# Fitting a minibinder to the tautomerase PptA

The surface to be covered on PptA, a bacterial phenylpyruvate tautomerase of the 4-oxalocrotonate tautomerase family, consists mostly of loops that mix charged and hydrophobic side chains. Our binder is a helical protein of 63 residues. Every structure and binding outcome here is computed, and none has been measured.

Target sequence: MAQVKIYGHKATLERNKIAISEIIHNAITQIFRIPKDKRFHRFFYLEDENFIYPSPRTDNYLIIEIHIMSGRLTTTKKDLIKRLFADFQTQLNISSVDVEIVILESPPENWGFRGLNGDDANLVYPINI

Starting binder: SIYEEYLELYPDELSEEFVKDLRSFIEYLEEYGEDAKEELKKVEKFAKKRNMTFLRALQIIYD

Folding the sequences together gives this model.
Amino acid sequence: MAQVKIYGHKATLERNKIAISEIIHNAITQIFRIPKDKRFHRFFYLEDENFIYPSPRTDNYLIIEIHIMSGRLTTTKKDLIKRLFADFQTQLNISSVDVEIVILESPPENWGFRGLNGDDANLVYPINI
Amino acid sequence: SIYEEYLELYPDELSEEFVKDLRSFIEYLEEYGEDAKEELKKVEKFAKKRNMTFLRALQIIYD
Repeated sequence: MAQVKIYGHKATLERNKIAISEIIHNAITQIFRIPKDKRFHRFFYLEDENFIYPSPRTDNYLIIEIHIMSGRLTTTKKDLIKRLFADFQTQLNISSVDVEIVILESPPENWGFRGLNGDDANLVYPINI
Repeated sequence: SIYEEYLELYPDELSEEFVKDLRSFIEYLEEYGEDAKEELKKVEKFAKKRNMTFLRALQIIYD
């Protein structure tokens, strides 16, 4: 499971919502081997006065927080970040200056879903690749 | 197909949700070269051990 939060200016996110969600989901499913129908994305539209950041960032500035279970290889997480920068550039012409990505990890026992603790779920897809 | 076999094994659980989730699970396993028969047996064991339906066990394991 990957729980994703996307922050940005309202106008930018509304205009690009479908494409942003597809870019993130395609990268996550292909690199983490998460099933294609397991998309958990939340968009946080920020009013201009509530979104403060320094130049050279522009109105295209995005913050992407990706919550996952811990245990994946460092190289796999780095590959996800590299893939996201590449795809935002090629598919949306959003430069790396305007994309900020944080991977947030918690151990399986800190997750709860379907009424179980995450370490009791025996997920079929790997969390250690 | 293993998909059709499991549709027939659990007629009391048959629903749009069951069909969708079972198909998605098997497609995921085949995409990554996993043994679908072996993994579906793990779902049966998980369901029996915890006294739950096959569909609920599948949804936990494939969440």

The binder's second helix lies along target residues Arg33 to Asp37 and reaches Val124. Its third helix meets target residues Asp120 to Asn122, while its fourth helix and terminal Asp63 touch the target's Lys38, Arg114 and Val124. Each candidate is built from, and compared with, the best design so far. Mutated residues always belong to the binder.

## Candidate 1

Problem: Is Tyr28 to His worth pursuing?

Solution: No, predicted binding is far worse. Tyr28, in the second helix, hydrogen-bonds to the backbone of target Arg33 and packs against target Pro35 and Tyr125. With histidine, no reliable complex emerges. The smaller, more polar ring probably covers this patch poorly.

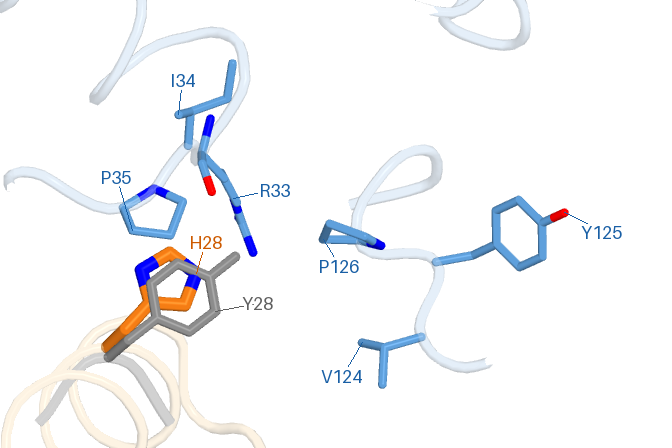
Tyr28 to His near target Arg33, Pro35 and Tyr125, with the old side chain gray, the new one orange and the target's residues blue. Only one of the repeated predictions is pictured each time, with dashes for its possible hydrogen bonds; a bond that most other predictions lack is treated as absent in the text.

## Candidate 2

Problem: Should we prioritize Tyr62 to Thr?

Solution: Yes, predicted binding rises. Tyr62, in the fourth helix, rests on target Pro35, Lys38 and Val124 and hydrogen-bonds to Lys38 through its backbone. Threonine keeps Pro35 and bonds to Lys38 through its side chain, while binder Tyr28 trades target Tyr125 for Val124. A compact hydroxyl-bearing residue seems to fit better, although binder Ser24 and Ile61 each lose a contact. We keep Thr62.

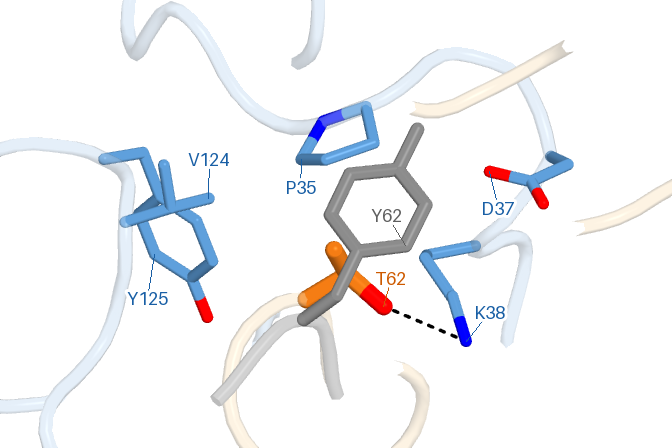
Tyr62 to Thr beside target Pro35, Lys38 and Val124.

## Candidate 3

Problem: Does Leu29 to Phe give the target a stronger partner?

Solution: No, a much weaker one is predicted. Leu29, in the second helix, only grazes target Val124. Phenylalanine packs against it, as binder Ile61 now does, but binder Tyr28 loses Val124 and binder Thr62 loses target Pro35. The added bulk may displace more useful neighbours.

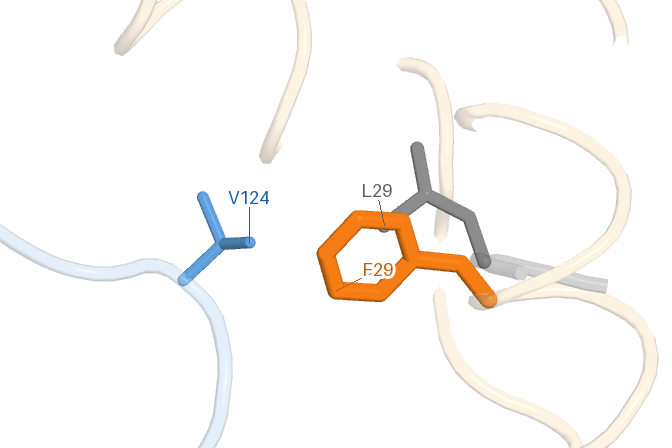
Leu29 to Phe beside target Val124.

## Candidate 4

Problem: What would you anticipate from Asp21 to Arg, Arg56 to Glu and Gln59 to Met?

Solution: A decline in predicted binding. In the second helix, Arg21 swaps one like-charge neighbour, target Asp37, for target Lys38 and Arg114. In the fourth, Glu56 and Met59 both give up hydrogen bonds to Arg114, though methionine still packs there. Repulsion and lost bonds are both plausible causes, and we cannot separate them.

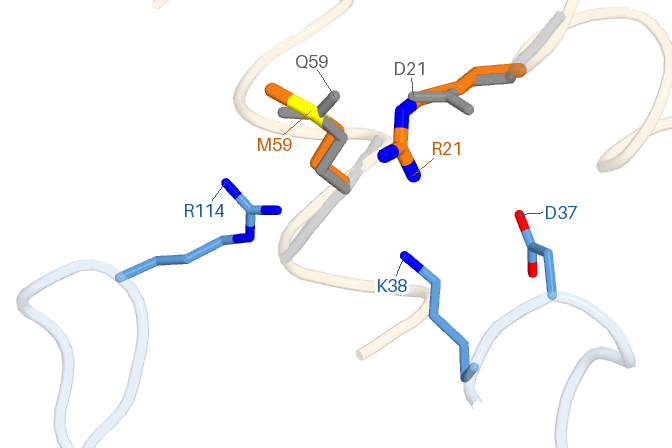
Gln59 to Met and Asp21 to Arg near target Asp37, Lys38 and Arg114.

## Candidate 5

Problem: Is a variant with Ile61 to Glu, Thr62 to Gln and Asp63 to Phe worth pursuing?

Solution: No, predicted binding is far worse, with no dependable docking. Previously, Ile61 paired backbones with target Val124, Thr62 bonded to target Lys38, and Asp63 formed salt bridges with target Lys38 and Arg114. Removing that carboxylate and putting a charge at hydrophobic position 61 could each be costly.

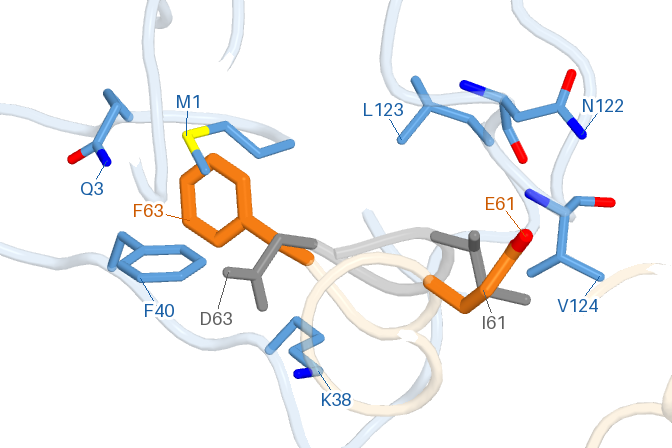
Asp63 to Phe and Ile61 to Glu, laid onto the earlier design's pose, near target Met1, Lys38, Asn122 and Val124.

## Candidate 6

Problem: Does Tyr32 to Trp deserve priority?

Solution: Yes, predicted binding rises. Tyr32, in the second helix, packs against target Arg33. Tryptophan keeps that contact and reaches target Gln30. Its broad ring likely offers arginine a better surface, outweighing the loss of binder Glu34's salt bridge to Arg33. Trp32 is carried forward.

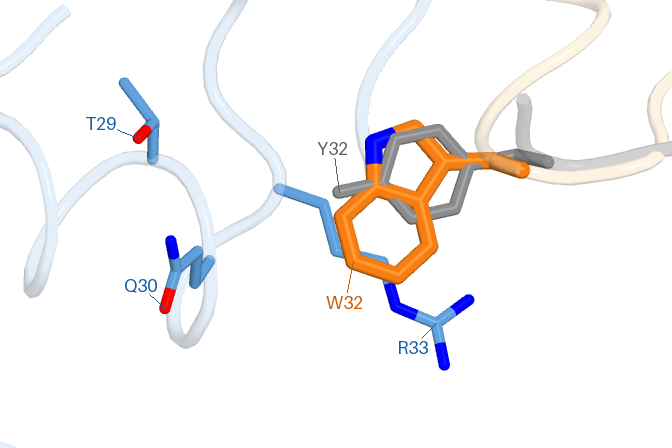
Tyr32 to Trp beside target Thr29, Gln30 and Arg33.

## Candidate 7

Problem: Do Tyr28 to Phe, Arg50 to Ala and Arg56 to Tyr make a stronger partner?

Solution: No, the prediction is for an equivalent one. Phe28 lacks the hydrogen bond to target Arg33 but adds packing on target Ile34 and Tyr125. Ala50, in the third helix, leaves target Asp120, and Tyr56 keeps the bond to target Arg114's backbone while adding packing. Tyr28's hydroxyl may be dispensable, though gains could be masking losses. We adopt none of them.

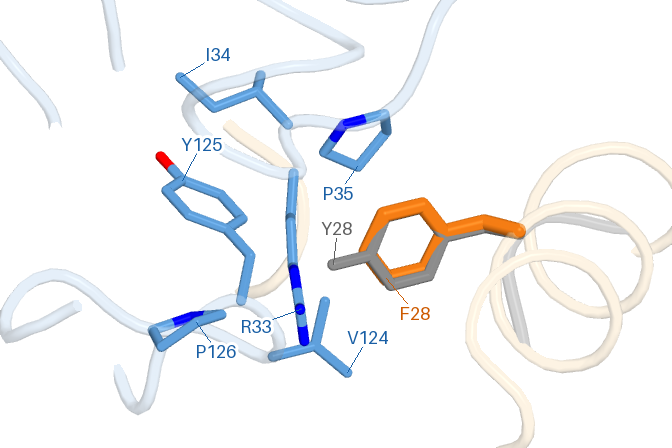
Tyr28 to Phe among target Arg33, Ile34, Pro35, Val124 and Tyr125.

## Candidate 8

Problem: What outcome would you expect from Arg50 to His?

Solution: Essentially no change in predicted binding. Arg50 packs against target Asp120, whereas the shorter histidine only brushes it and target Leu116. This contact apparently contributes little, and Arg50 stays.

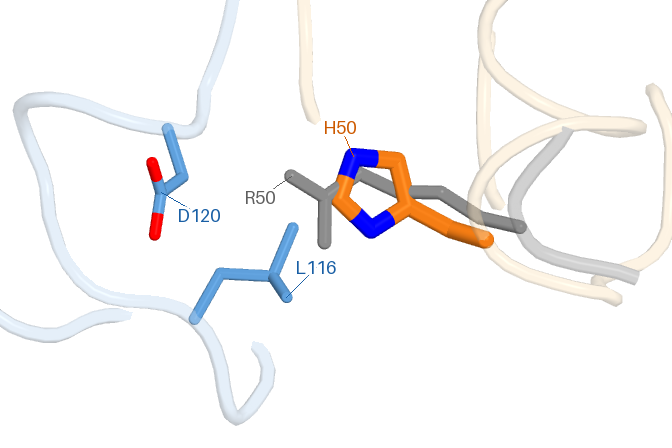
Arg50 to His near target Leu116 and Asp120.

## Candidate 9

Problem: Are Glu31 to Ala, Phe46 to Leu and Asp63 to Glu worth pursuing together?

Solution: No, the variant is predicted to bind worse. Ala31, in the second helix, forfeits a salt bridge with target Lys36. Leu46, in the third, loses most of phenylalanine's packing on target Leu116, Ala121 and Asn122. Glu63 keeps both salt bridges but drops a backbone bond with target Met1. Any of these losses could contribute.

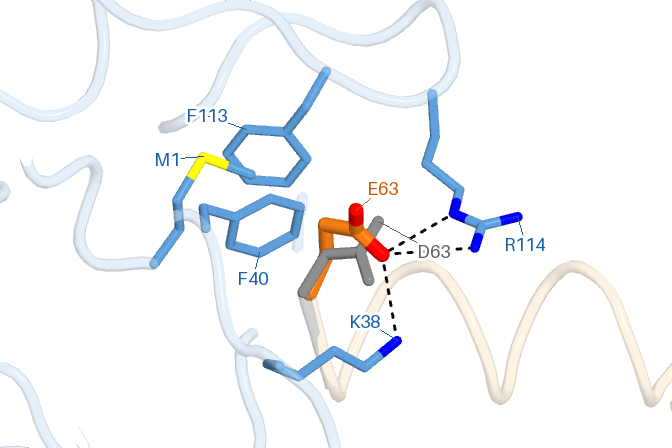
Asp63 to Glu near target Met1, Lys38, Phe113 and Arg114.

## Candidate 10

Problem: Should we prioritize Glu31 to His, Ile60 to Phe and Thr62 to Glu?

Solution: No, predicted binding falls. His31 loses the bridge to target Lys36, and Glu62 loses threonine's hold on target Pro35 and Lys38. Phe60, in the fourth helix, adds target Phe113 and Asp120 to isoleucine's contacts with Arg114, Leu116 and Ala121. Whether that bulk hurts or merely fails to compensate is unclear.

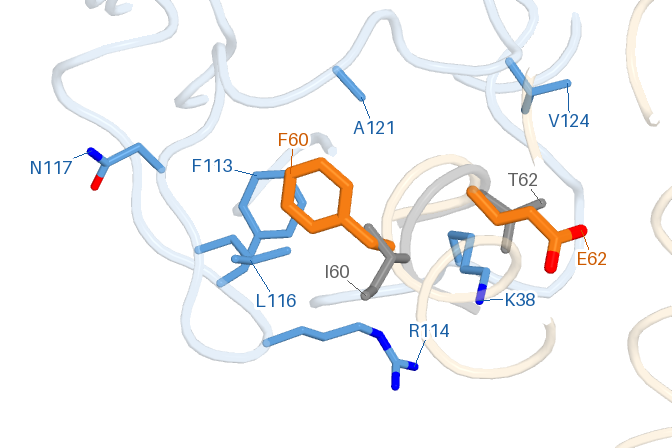
Ile60 to Phe and Thr62 to Glu near target Lys38, Phe113, Arg114, Leu116 and Ala121.

## Candidate 11

Problem: Does Asp63 to Glu alone give the target a stronger partner?

Solution: No, an equivalent one is predicted. The longer acid still bridges target Lys38 and Arg114, although the backbone bond with target Met1 and binder Thr62's contacts disappear. Charge seems to matter more than length here, which points to positions 31 and 46 for the decline in candidate 9. Asp63 stays.

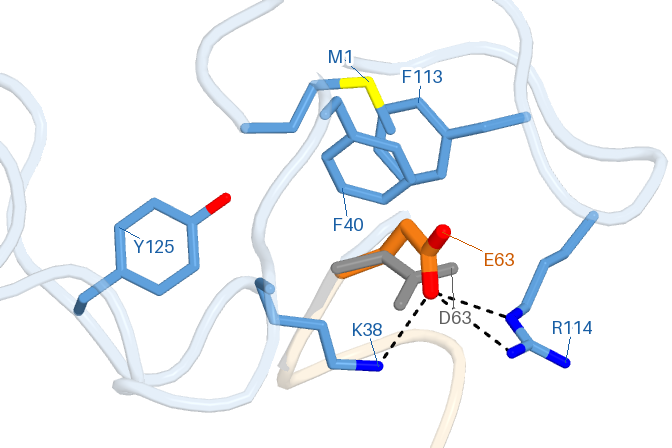
Asp63 to Glu beside target Met1, Lys38, Arg114 and Tyr125.

## Candidate 12

Problem: What would you anticipate from Ile60 to Thr?

Solution: An improvement in predicted binding. Threonine gives up isoleucine's contact with target Leu116 but keeps Arg114 and Ala121, and binder Gln59 gains a backbone hydrogen bond to target Lys38. A smaller, more polar residue may let the fourth helix settle better against this partly charged surface. We keep Thr60.

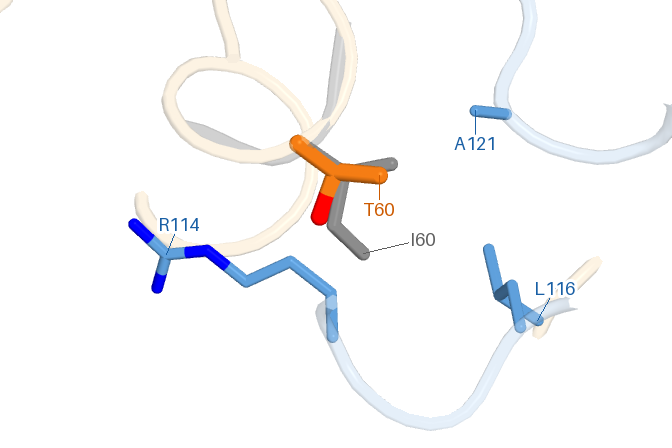
Ile60 to Thr beside target Arg114, Leu116 and Ala121.

## Candidate 13

Problem: Is Glu30 to Lys worth pursuing?

Solution: Not for binding, which is predicted to stay about the same. Neither side chain at this second-helix position makes lasting contact with the target, which probably explains why reversing the charge does so little. Glu30 stays.

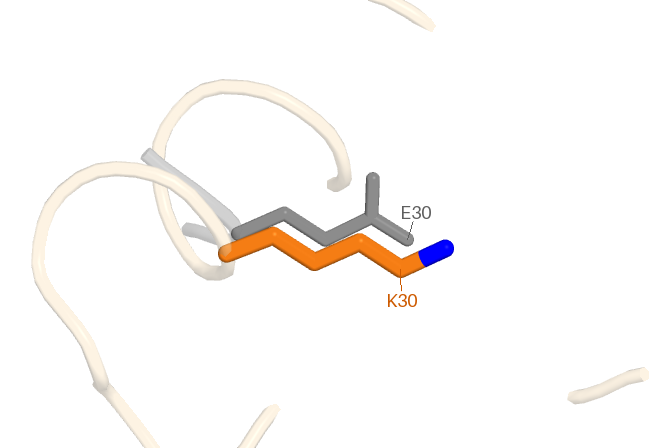
Glu30 to Lys, with no target residue close enough to be drawn.

## Candidate 14

Problem: Do Tyr28 to Lys, Glu39 to Tyr and Arg50 to Glu deserve priority?

Solution: No, predicted binding falls sharply, and no credible complex forms. Tyr28 had covered target Arg33, Pro35 and Val124; Glu39, in the third helix, had skimmed Val124; and Arg50 had bridged target Asp120. Candidate 1 makes the loss of Tyr28 a likely cause, but an acid near Asp120 or bulk at position 39 could also hurt.

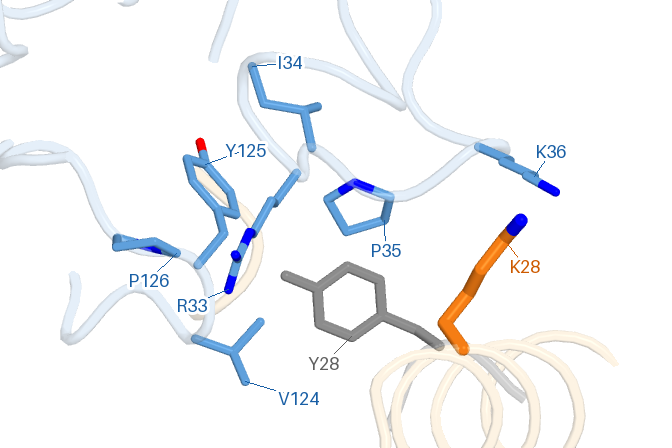
Tyr28 to Lys, laid onto the earlier design's pose, near target Arg33, Pro35, Lys36 and Val124.

## Candidate 15

Problem: Do Phe46 to Tyr, Ile61 to Leu and Asp63 to Glu make a stronger partner?

Solution: No, a much weaker one is predicted. Tyr46 keeps its packing and adds a hydrogen bond to target Asp120's backbone, Leu61 retains isoleucine's contacts, and Glu63 retains the salt bridges. Binder Tyr28 loses target Val124 and binder Thr62 loses target Pro35, as in candidate 3, but the contacts do not readily explain so large a drop.

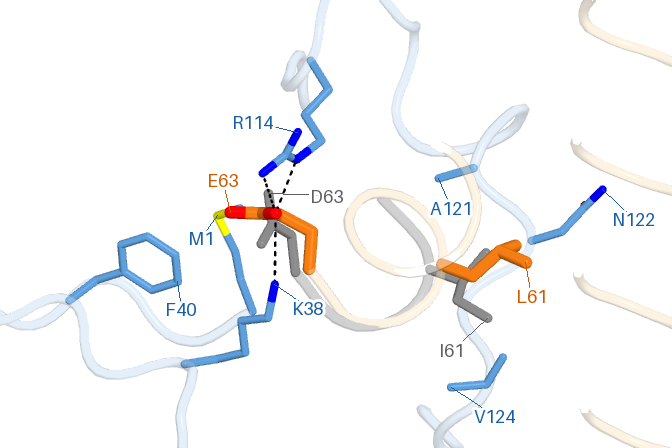
Asp63 to Glu and Ile61 to Leu near target Lys38, Arg114, Asn122 and Val124.

## Candidate 16

Problem: What would you expect from Trp32 to Phe, Phe46 to Leu and Ile61 to Met?

Solution: A decline in predicted binding. Phe32 keeps target Arg33 but loses Gln30, Leu46 hardly reaches target Ala121, and Met61 keeps its backbone bond to target Val124 without packing there. Thinner packing is a likely cause, though no single mutation can be blamed.

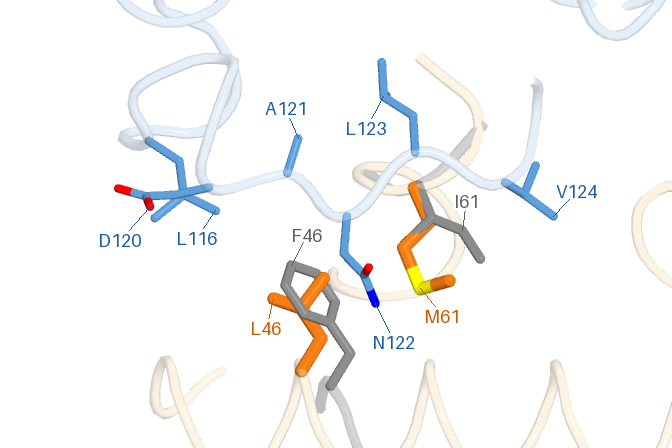
Ile61 to Met and Phe46 to Leu near target Asp120, Ala121, Asn122 and Val124.

## Candidate 17

Problem: Is a variant with Tyr3 to Phe, Ser24 to Asn and Arg56 to Glu worth pursuing?

Solution: Yes, it is predicted to bind better. Position 3, in the first helix, stays off the target. In the second helix, Asn24 hydrogen-bonds to and packs against target Asp37, which serine scarcely reached. Glu56 removes a positive charge near target Arg114. Either interface change could help, but neither is isolated, and Glu56 also appeared in the unfavourable candidate 4. All three carry forward.

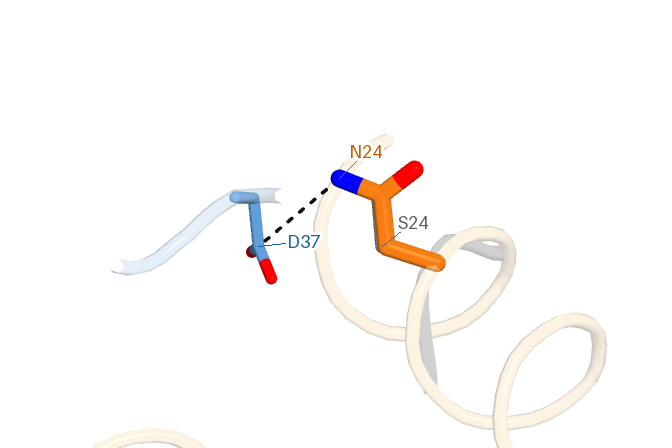
Ser24 to Asn beside target Asp37.

## Candidate 18

Problem: Should we prioritize Ile61 to Val?

Solution: There is no particular reason to, as predicted binding is about the same. Valine keeps the packing on target Asn122 and the backbone bond with target Val124. It stops packing on Val124, while binder Tyr28 gains target Tyr125. A slightly smaller branched side chain seems sufficient, but Ile61 stays.

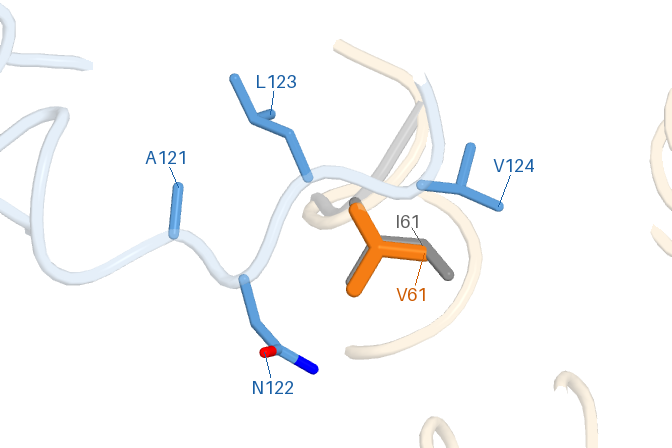
Ile61 to Val beside target Asn122 and Val124.

## Candidate 19

Problem: Does Glu31 to Asp give the target a stronger partner?

Solution: No, a weaker one is predicted. Both acids form a salt bridge with target Lys36, so the contacts do not explain the decline. Aspartate's shorter reach or lower helix propensity may be responsible.

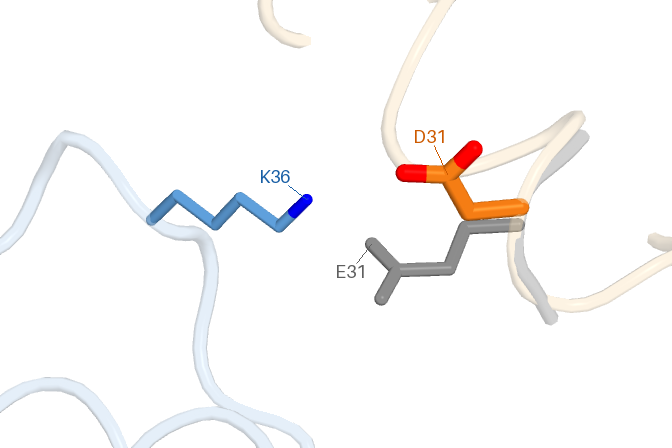
Glu31 to Asp beside target Lys36.

## The resulting design

The best design overall is candidate 17, which carries Tyr3 to Phe, Ser24 to Asn, Tyr32 to Trp, Arg56 to Glu, Ile60 to Thr and Tyr62 to Thr. It is predicted to bind far better than the starting binder, with a confidently modelled interface.

Final binder: SIFEEYLELYPDELSEEFVKDLRNFIEYLEEWGEDAKEELKKVEKFAKKRNMTFLEALQTITD

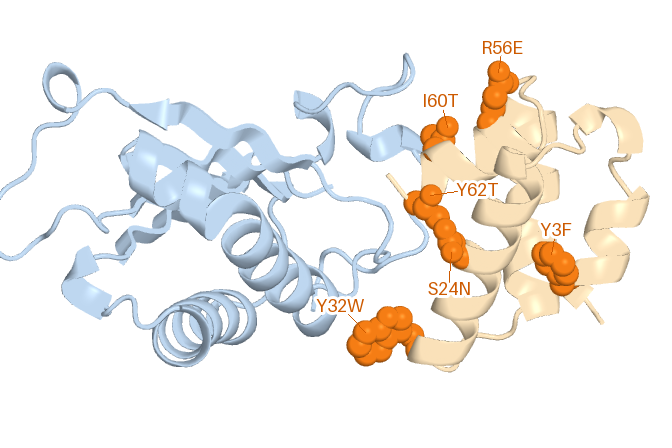
The whole final complex, with the target pale blue, the binder pale orange and the side chains that differ from the start as orange spheres.

## What this target wants

Along the binder's second helix, the predictions favor a tyrosine-like ring at position 28 over target Pro35 and Val124, tryptophan at 32 against target Arg33, and glutamate at 31 facing target Lys36. Asn24 opposite target Asp37 and Phe46 against target Ala121 and Asn122 also look useful, though neither was tested alone.

At the binder's end, they favor small, polar threonines at 60 and 62, isoleucine or valine at 61 pairing backbones with target Val124, and an acid at 63 between target Lys38 and Arg114. Positions 30 and 50 tolerate some change.

The predictions argue against histidine at 28, phenylalanine at 29 and aspartate at 31, and, on evidence from combined mutations only, against lysine at 28, leucine at 46 and rewriting the last three residues. Extra contacts are no guarantee: on this surface, a larger side chain can cost its neighbours their fit.